The target is the transposon-encoded protein TnpV from Thomasclavelia cocleata.

Target sequence: MINKDNTNNKIQFEKIGDIYYPVFNDMQPSLGFYAKKRKEYLKKYYPHQYVQLLKDKQYKKRLFILNCYCEQLYQKRKEKILKRYTTISKTQLKNISTEIQMNTLNEYVYQTKEVIFDGKDFKISE

Starting nanobody, numbered sequentially along the chain: DVQLVESGGGLVNPGGSLRLSCAASGRTFRSRAYGWFRQAPGKEREFVVAIGYNGNTKDAVSLEGRFTISRDNAKNTVYLQINSLRPEDTAVYYCASGLVFAALGPNPEDAFDYWGQGTLVTVSS

Predicted structure:
């Protein structure tokens, strides 16, 4: 489902289910953290797969959608956990944040099969 | 999402040792934290030990190091080694899974969102 988000000049956001992701007209935005990690992972460990994916016209879009999903998942998980605390030390916040980031990387980024958005949810490709 | 199945419980003599296993389902095993809890008859469930995704552990101080947790990411399995068993160790032992080891606080149960059915350990008196 497409939803108007923010009409702020060059970048608009689309809502599909509970996920917001940027809608690009003719821009080539920089990759986000999770998208960069996904590319690094494939390039290092699965270079033949990586080269074939670079030929896929939709690969860059899939990376951006994956990154947006991972960023939103990270924030949702962080909020859920931090609700348990009235106060939290700097060190504990860092440790929790690092662990949530690693969860998200292991679930969606450090995977041999592509995680594909089917318009509603992310699925592991067959 | 996460299913946990404990095994290895049984009747043991005082001073003996026992190794409990916890088989976990799902592709997220290596990213999660795991813990062992126990509940003796008529008592509240208590924390025993936990292990994070990176192998760091935290024990209940009162258990004097007799309980050792380990994990095998290749087999999606968590273990509890119990040494020098005492009659007061008689309890149902539960495996639990949580998202973040670093979220262990004053109430360790709060860090865990999935629980096994438990396995009974009985230490003869």
């Amino acid at each position: 489902m497409i939803n108007k988000d923010n009409t702020n000049n060059k970048i608009q956001f689309e809502k599909i289910g509970d996920i917001y992701y940027p809608v690009f007209n003719d821009m080539q935005p920089s990759l986000g953290f999770y998208a960069k990690k996904r590319k690094e992972y494939l390039k290092k460990y699965y270079p033949h797969q990586y080269v074939q994916l670079l030929k896929d016209k939709q690969y860059k879009k899939r990376l951006f959608i994956l990154n947006c999903y991972c960023e939103q998942l990270y924030q949702k998980r962080k909020e859920k956990i931090l609700k348990r605390y009235t106060t939290i030390s700097k060190t504990q916040l860092k440790n929790i944040s690092t662990e949530i980031q690693m969860n998200t990387l292991n679930e969606y980024v450090y995977q041999t099969k592509e995680v594909i958005f089917d318009g509603k949810d992310f699925k592991i490709s067959e | 999402d996460v299913q946990l199945v404990e095994s290895g419980g049984g009747l043991v003599n005082p001073g003996g040792s026992l190794r409990l296993s916890c088989a976990a389902s799902g592709r997220t095993f290596r990213s999660r934290a795991y813990g062992w809890f126990r509940q003796a008859p008529g008592k509240e469930r208590e924390f025993v030990v936990a292990i994070g995704y990176n192998g760091n552990t935290k024990d209940a101080v009162s258990l004097e190091g007799r309980f050792t947790i380990s994990r095998d990411n290749a087999k999606n399995t968590v273990y509890l080694q119990i040494n020098s068993l005492r009659p007061e160790d008689t309890a149902v032992y539960y495996c639990a899974s949580g998202l973040v080891f670093a979220a262990l606080g004053p109430n360790p149960e709060d860090a865990f969102d999935y629980w096994g059915q438990g396995t009974l350990v009985t230490v003869s008196s």

Every structure and outcome here is computed, so better and worse refer to predictions, not measured affinities.

## Ser31 and Tyr53

The binder's Ser31, in CDR1, rests against the target's Asn103 and Asn106 and hydrogen-bonds to Asn103 through its backbone. Tyr53, in CDR2, lies against the target's Glu99 and Met102. Does changing Ser31 to Gly and Tyr53 to Arg improve binding?

No, it makes predicted binding worse, and the variant cannot be placed reliably on the target. Glycine may loosen CDR1, or the long, charged arginine may fit poorly beside Met102, but we cannot separate the two edits.

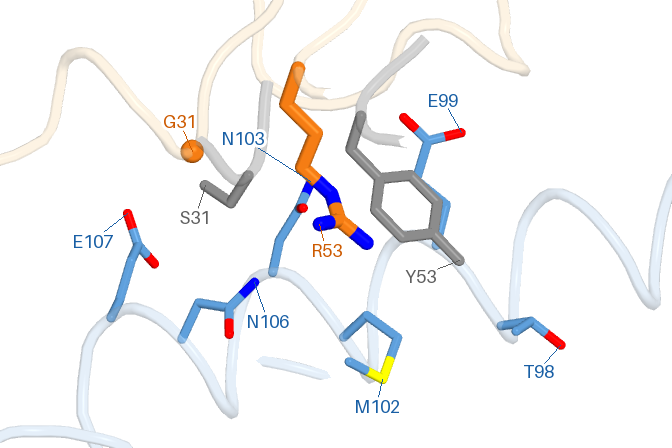
Ser31 to Gly and Tyr53 to Arg near the target's Glu99, Met102, Asn103 and Asn106, with old side chains gray, new ones orange and target residues blue. Here and below, any dashes link polar atoms that lie close in one sampled model; the description keeps to bonds found in a majority of the models.

## Phe101 and Ala102

In CDR3, Phe101 and Ala102 both hydrogen-bond through their backbones to the target's Glu99, and Ala102 also nestles against its Asn95 and Ile96. Do Phe101 to Lys and Ala102 to Thr together affect binding?

They seem to: predicted binding weakens, and no dependable arrangement emerges. Alanine's methyl group may occupy a space too tight for branched threonine, though the lysine could equally be responsible.

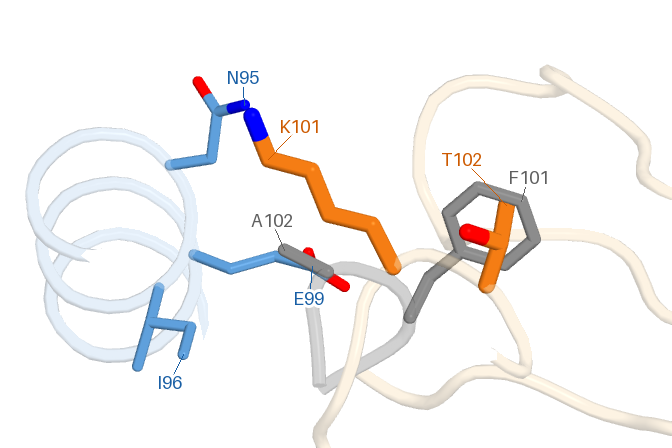
Phe101 to Lys and Ala102 to Thr, laid onto the parent's pose, beside the target's Asn95, Ile96 and Glu99.

## A hydroxyl at position 100

The binder's Val100, also in CDR3, sits against the target's Ile81, Ile96 and Glu99. Should Val100 to Thr be considered a gain-of-binding variant?

No, it is predicted to lose binding, and its placement becomes uncertain. Threonine has nearly valine's shape but swaps a methyl for a hydroxyl. The likely cost is burying a polar group beside isoleucine side chains that cannot hydrogen-bond to it.

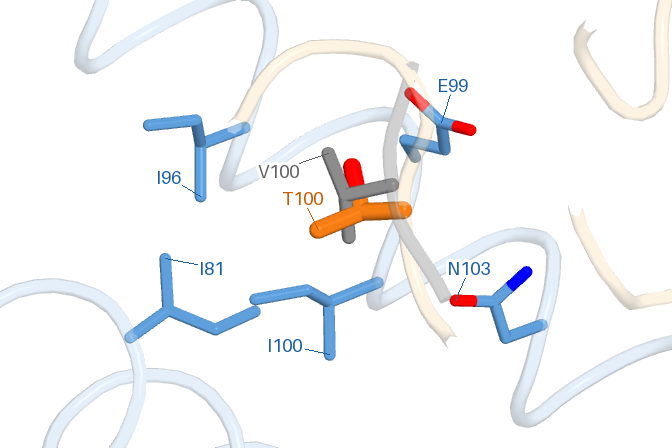
Val100 to Thr among the target's Ile81, Ile96, Glu99 and Ile100.

## Charges at positions 31 and 101

The parent sequence still has Ser31 against the target's Asn103 and Asn106, and the Phe101 backbone bonded to its Glu99. If Ser31 to Asp and Phe101 to Lys were adopted, would they be worth keeping?

No, computed binding declines, again without a trustworthy complex. Aspartate might be repelled by the target's nearby Glu107. Lysine at 101 has now appeared in two losing variants, which makes it suspect, although neither tests it alone.

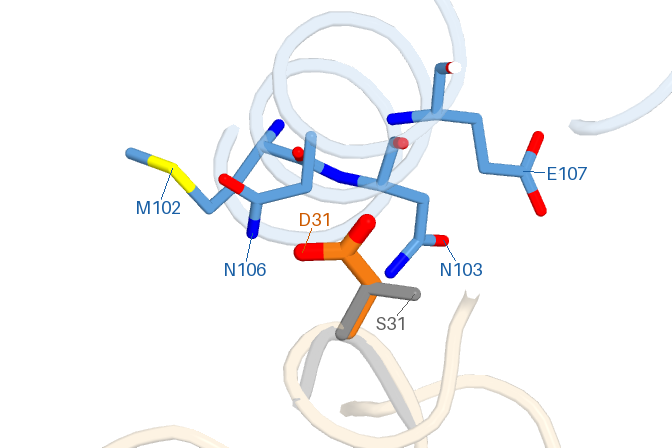
Ser31 to Asp, laid onto the parent's pose, near the target's Asn103, Asn106 and Glu107.

## Leucine at position 100

Return to the binder's Val100, beside the target's Ile81, Ile96 and Glu99. Does the Val100 to Leu variant outperform the parent sequence?

No, it is predicted to underperform, with no settled position on the target. Leucine is hydrophobic too, but it is longer and branches farther from the backbone. Together with threonine, it suggests that this site selects for both shape and nonpolar character.

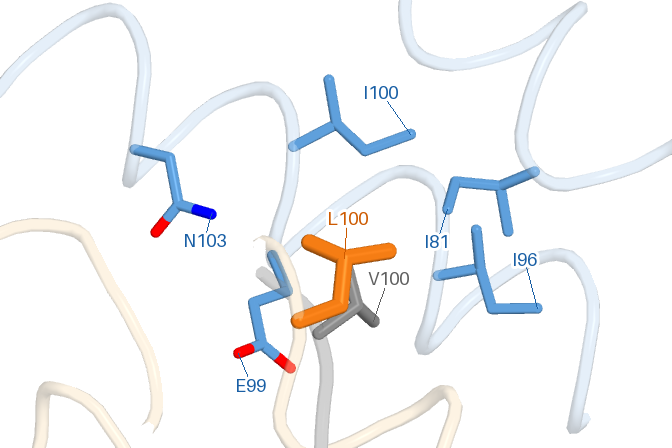
Val100 to Leu among the target's Ile81, Ile96, Glu99 and Ile100.

## Proline at position 100

Proline is close in size to the valine that meets the target's Ile81, Ile96 and Glu99. Should we expect Val100 to Pro to boost binding?

No, expect a decline, and the modelled complex is unreliable. Proline's ring restricts the backbone and removes its amide hydrogen, which could distort the stretch where the binder's next residues bond to Glu99.

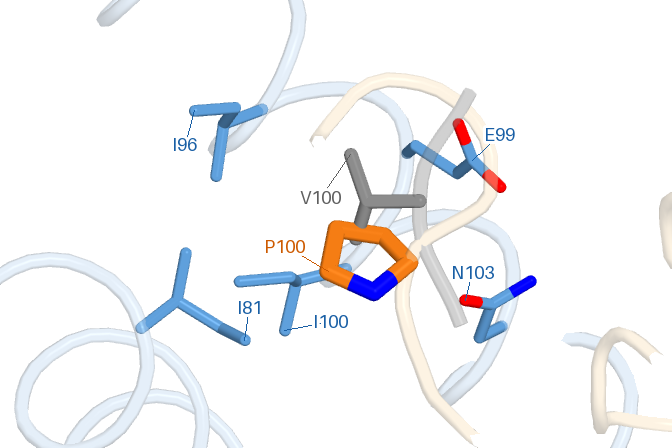
Val100 to Pro beside the target's Ile81, Ile96, Glu99 and Ile100.

## Ala102 and Asp110

The binder's Ala102 touches the target's Asn95 and Ile96 and bonds to Glu99. Farther along CDR3, the backbone of Asp110 hydrogen-bonds to the target's Arg84. Does changing Ala102 to Ile and Asp110 to Gln improve binding?

No, predicted binding is worse, and no convincing fit is found. Isoleucine may crowd the space that alanine fills, or the lost negative charge may matter near Arg84. This pair alone cannot tell us which.

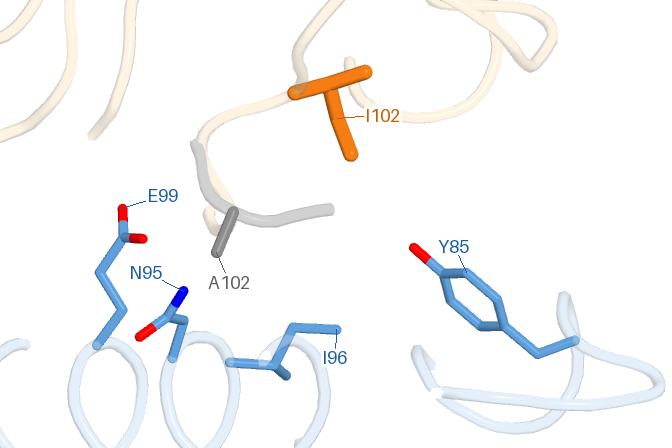
Ala102 to Ile, laid onto the parent's pose, near the target's Tyr85, Asn95, Ile96 and Glu99.

## Asp110 alone

Now leave Ala102 in place and edit only Asp110, with its backbone bond to the target's Arg84. Does Asp110 to Gln affect binding?

It seems to: predicted binding improves, and this variant becomes the parent sequence. Gln110 keeps the bond to Arg84, and the binder's Leu104 gains a backbone hydrogen bond to the target's Gln92. Meanwhile, the binder's Arg27 loses its contacts with Glu107 and Ile124, and Val100 loses touch with Ile96.

The loop may be settling differently, though the contacts do not clearly explain the gain. We can now infer that Ile102 was the liability in the previous variant.

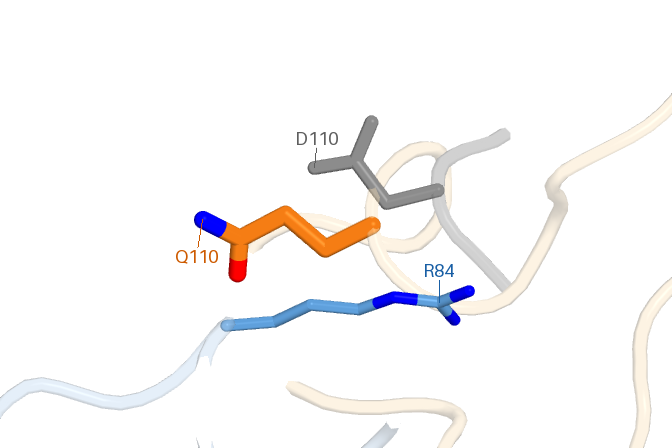
Asp110 to Gln beside the target's Arg84.

## Phe112 and Asp113

Late in CDR3, Phe112 only grazes the target's Arg84, while Asp113 forms salt bridges with its Lys80 and Arg84. Should Phe112 to Asn with Asp113 to Ser be considered a gain-of-binding variant?

No, it loses a great deal of predicted binding and has no credible placement. Serine cannot supply the negative charge that pairs with this basic patch. Phenylalanine may also support the loop from within, so either edit could contribute.

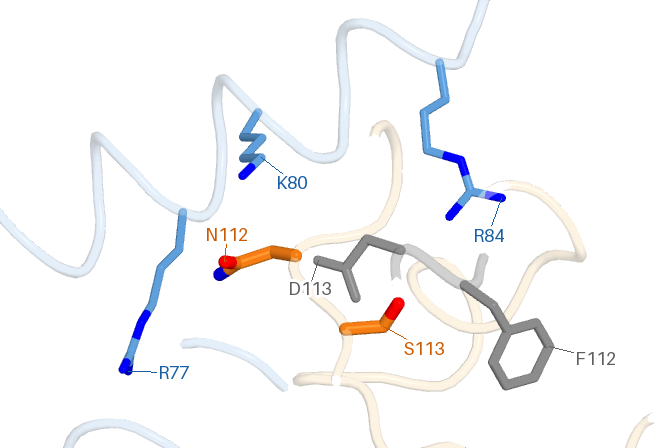
Phe112 to Asn and Asp113 to Ser near the target's Arg77, Lys80 and Arg84.

## Ala102 and Ala103

In the current parent sequence, Ala102 touches the target's Asn95 and Ile96, and its backbone bonds to Gln92 and Glu99. The Ala103 backbone bonds to the target's Tyr85. Would Ala102 to Leu and Ala103 to Gly be worth keeping?

No, computed binding declines sharply, and the binder's position is left unresolved. Every larger residue tried at 102 has come in a losing variant, consistent with a cramped site. Glycine may add a cost by making the loop more flexible.

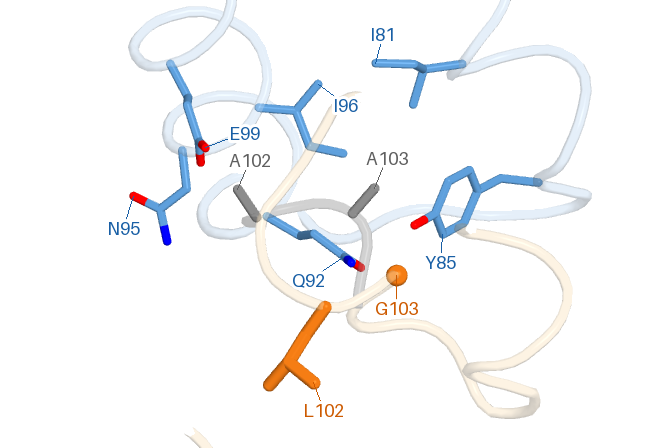
Ala102 to Leu and Ala103 to Gly, laid onto the parent's pose, near the target's Tyr85, Gln92, Asn95, Ile96 and Glu99.

## Val100 and Ala103

The binder's Val100 now lies against the target's Ile81, Glu99 and Ile100, and Ala103 retains its bond to Tyr85. Does a variant with Val100 to Asn and Ala103 to Ser outperform the parent sequence?

No, it is predicted to fall far short, and its docking is too uncertain to read. A polar amide between isoleucines would plausibly suffer as threonine did, but the serine's share is unknown.

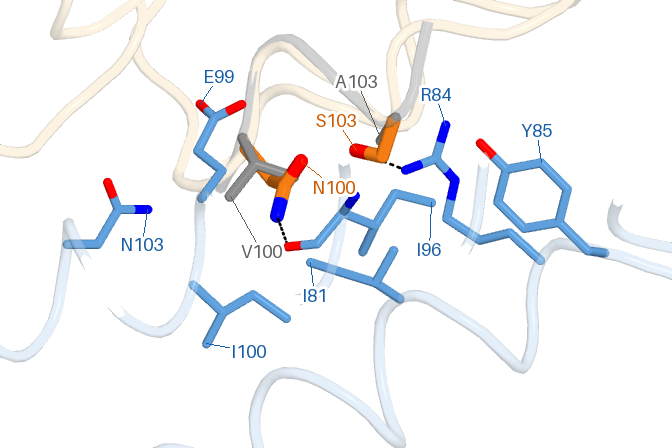
Val100 to Asn and Ala103 to Ser near the target's Ile81, Tyr85, Glu99 and Ile100.

## Thr28 and Ser31

In CDR1, Thr28 just brushes the target's Glu107. Ser31 now touches and hydrogen-bonds to both Asn103 and Glu107. Should we expect Thr28 to Tyr and Ser31 to Thr to boost binding?

Yes, a boost is predicted, and both edits join the parent sequence. Tyr28 lies against the target's Glu107 and Tyr108 and hydrogen-bonds to Tyr108, while Thr31 preserves serine's contacts. The binder's Arg27 also gains a hydrogen bond to the backbone of the target's Phe122. The added contacts point toward tyrosine, whose ring reaches surface that threonine could not, but neither edit is tested alone.

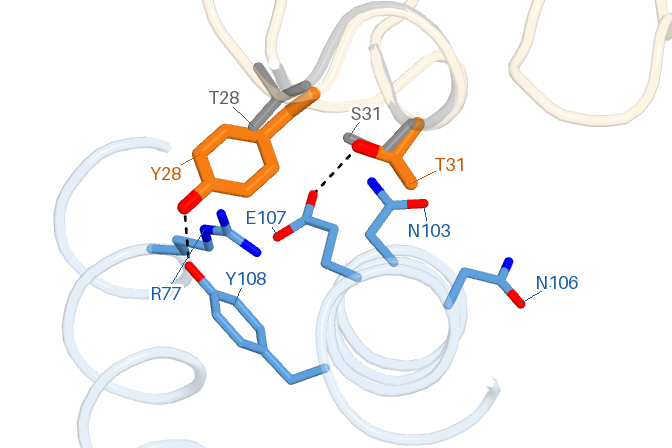
Thr28 to Tyr and Ser31 to Thr beside the target's Asn103, Glu107 and Tyr108.

## Tyr53 and Tyr114

The binder's Tyr53 still rests against the target's Glu99 and Met102, whereas Tyr114, at the end of CDR3, makes no lasting contact. Does changing Tyr53 to Ser and Tyr114 to Trp improve binding?

Yes, predicted binding improves, and both are carried forward. Ser53 only skims Glu99 and Asn103, and Trp114 only skims Lys80. The binder's Arg32 gains a salt bridge with Glu107 but also approaches the like-charged Arg77. Asp113 trades its salt bridge to Lys80 for simple contact.

These mixed changes leave the gain unexplained, though a slight reseating of the binder is possible. The ring at 53 appears dispensable in this setting.

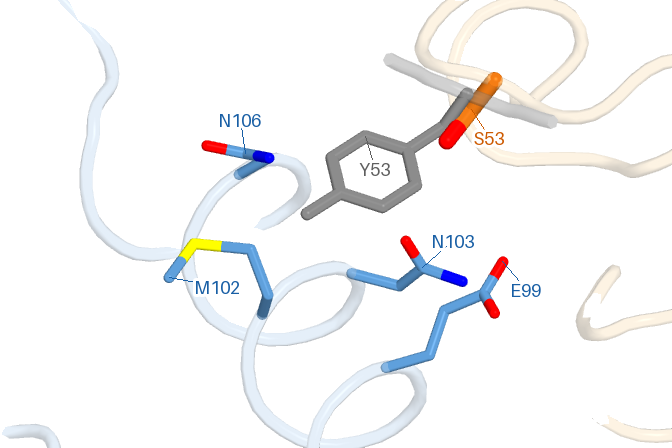
Tyr53 to Ser near the target's Glu99, Met102 and Asn103.

## A hydroxyl at position 101

The binder's Phe101 engages the target through its backbone bond to Glu99. Does Phe101 to Tyr affect binding?

It seems to: modelled binding weakens, so phenylalanine stays. Tyr101 keeps the bond, while Asp113 loses contact with the target's Lys80. The local contacts offer no explanation. Since lysine also appeared only in losing variants, a wholly nonpolar side chain here may help shape the loop.

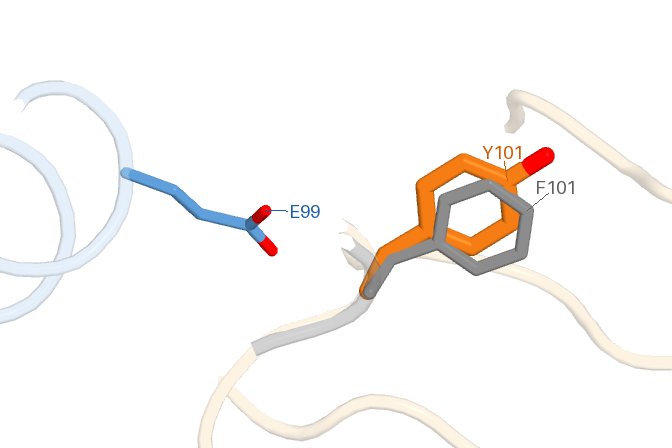
Phe101 to Tyr beside the target's Glu99.

## Tyr28 and Thr31

The binder's Tyr28 lies against the target's Glu107 and Tyr108 and bonds to Tyr108, while Thr31 touches and bonds to Asn103 and Glu107. Should Tyr28 to Ser with Thr31 to Ser be considered a gain-of-binding variant?

No, the predicted loss is large. Ser28 hydrogen-bonds to Glu107 but no longer reaches Tyr108, and Ser31 retains only Asn103. The binder's Arg32 moves away from both Glu107 and Arg77, and Asp113 parts from Lys80. Serine at 31 served in earlier parents, so the missing ring is the likelier cause, although it is not isolated.

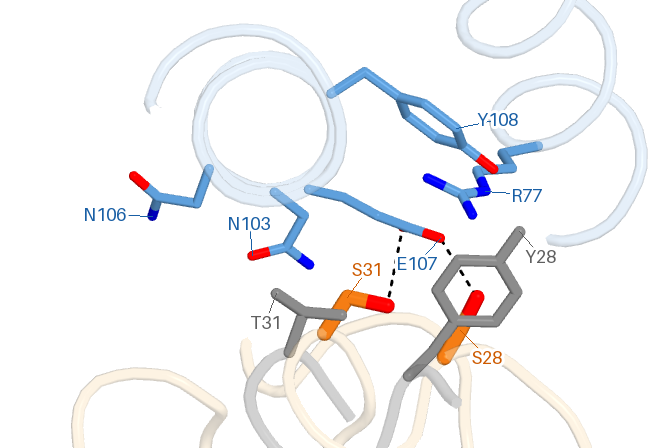
Tyr28 to Ser and Thr31 to Ser near the target's Asn103, Glu107 and Tyr108.

## What the target asks of a binder

The best design carries Thr28 to Tyr, Ser31 to Thr, Tyr53 to Ser, Asp110 to Gln and Tyr114 to Trp. Its predicted binding is far better than that of the starting nanobody, with moderate confidence in the interface.

Final sequence: DVQLVESGGGLVNPGGSLRLSCAASGRYFRTRAYGWFRQAPGKEREFVVAIGSNGNTKDAVSLEGRFTISRDNAKNTVYLQINSLRPEDTAVYYCASGLVFAALGPNPEQAFDWWGQGTLVTVSS

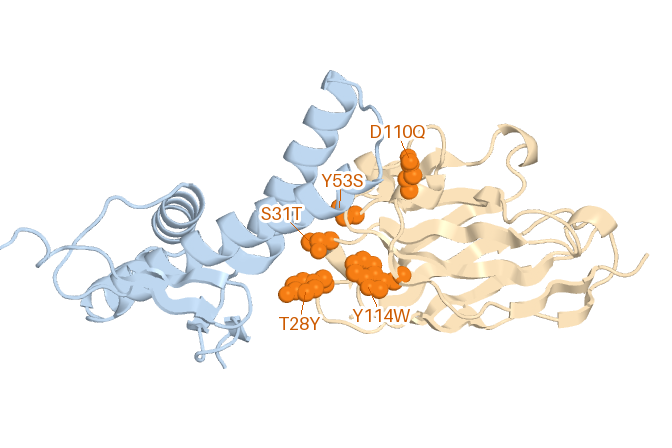
The whole final complex, with the target pale blue, the binder pale orange and side chains that differ from the start as orange spheres.

The predictions favor a CDR3 that fits closely against a mostly helical surface. They favor valine at 100 against the target's Ile81 and Ile100, phenylalanine at 101, and small alanines at 102 and 103, so that the backbone of residues 101 to 104 can bond to the target's Glu99, Gln92 and Tyr85. Near the target's Lys80 and Arg84, they favor neutral glutamine at 110 and keeping Phe112 with the acidic Asp113.

In CDR1, they favor an aromatic tyrosine at 28 reaching the target's Tyr108, and a small hydroxyl-bearing residue at 31 against Asn103 and Glu107. Ser53 and Trp114 are favored as a pair, though neither makes much contact.

They disfavor polar, longer or backbone-restricting replacements for Val100, polar groups at 101 and bulk at 102. On the evidence of paired edits only, they also disfavor glycine or aspartate at 31, losing the charge at 113 and shrinking Tyr28.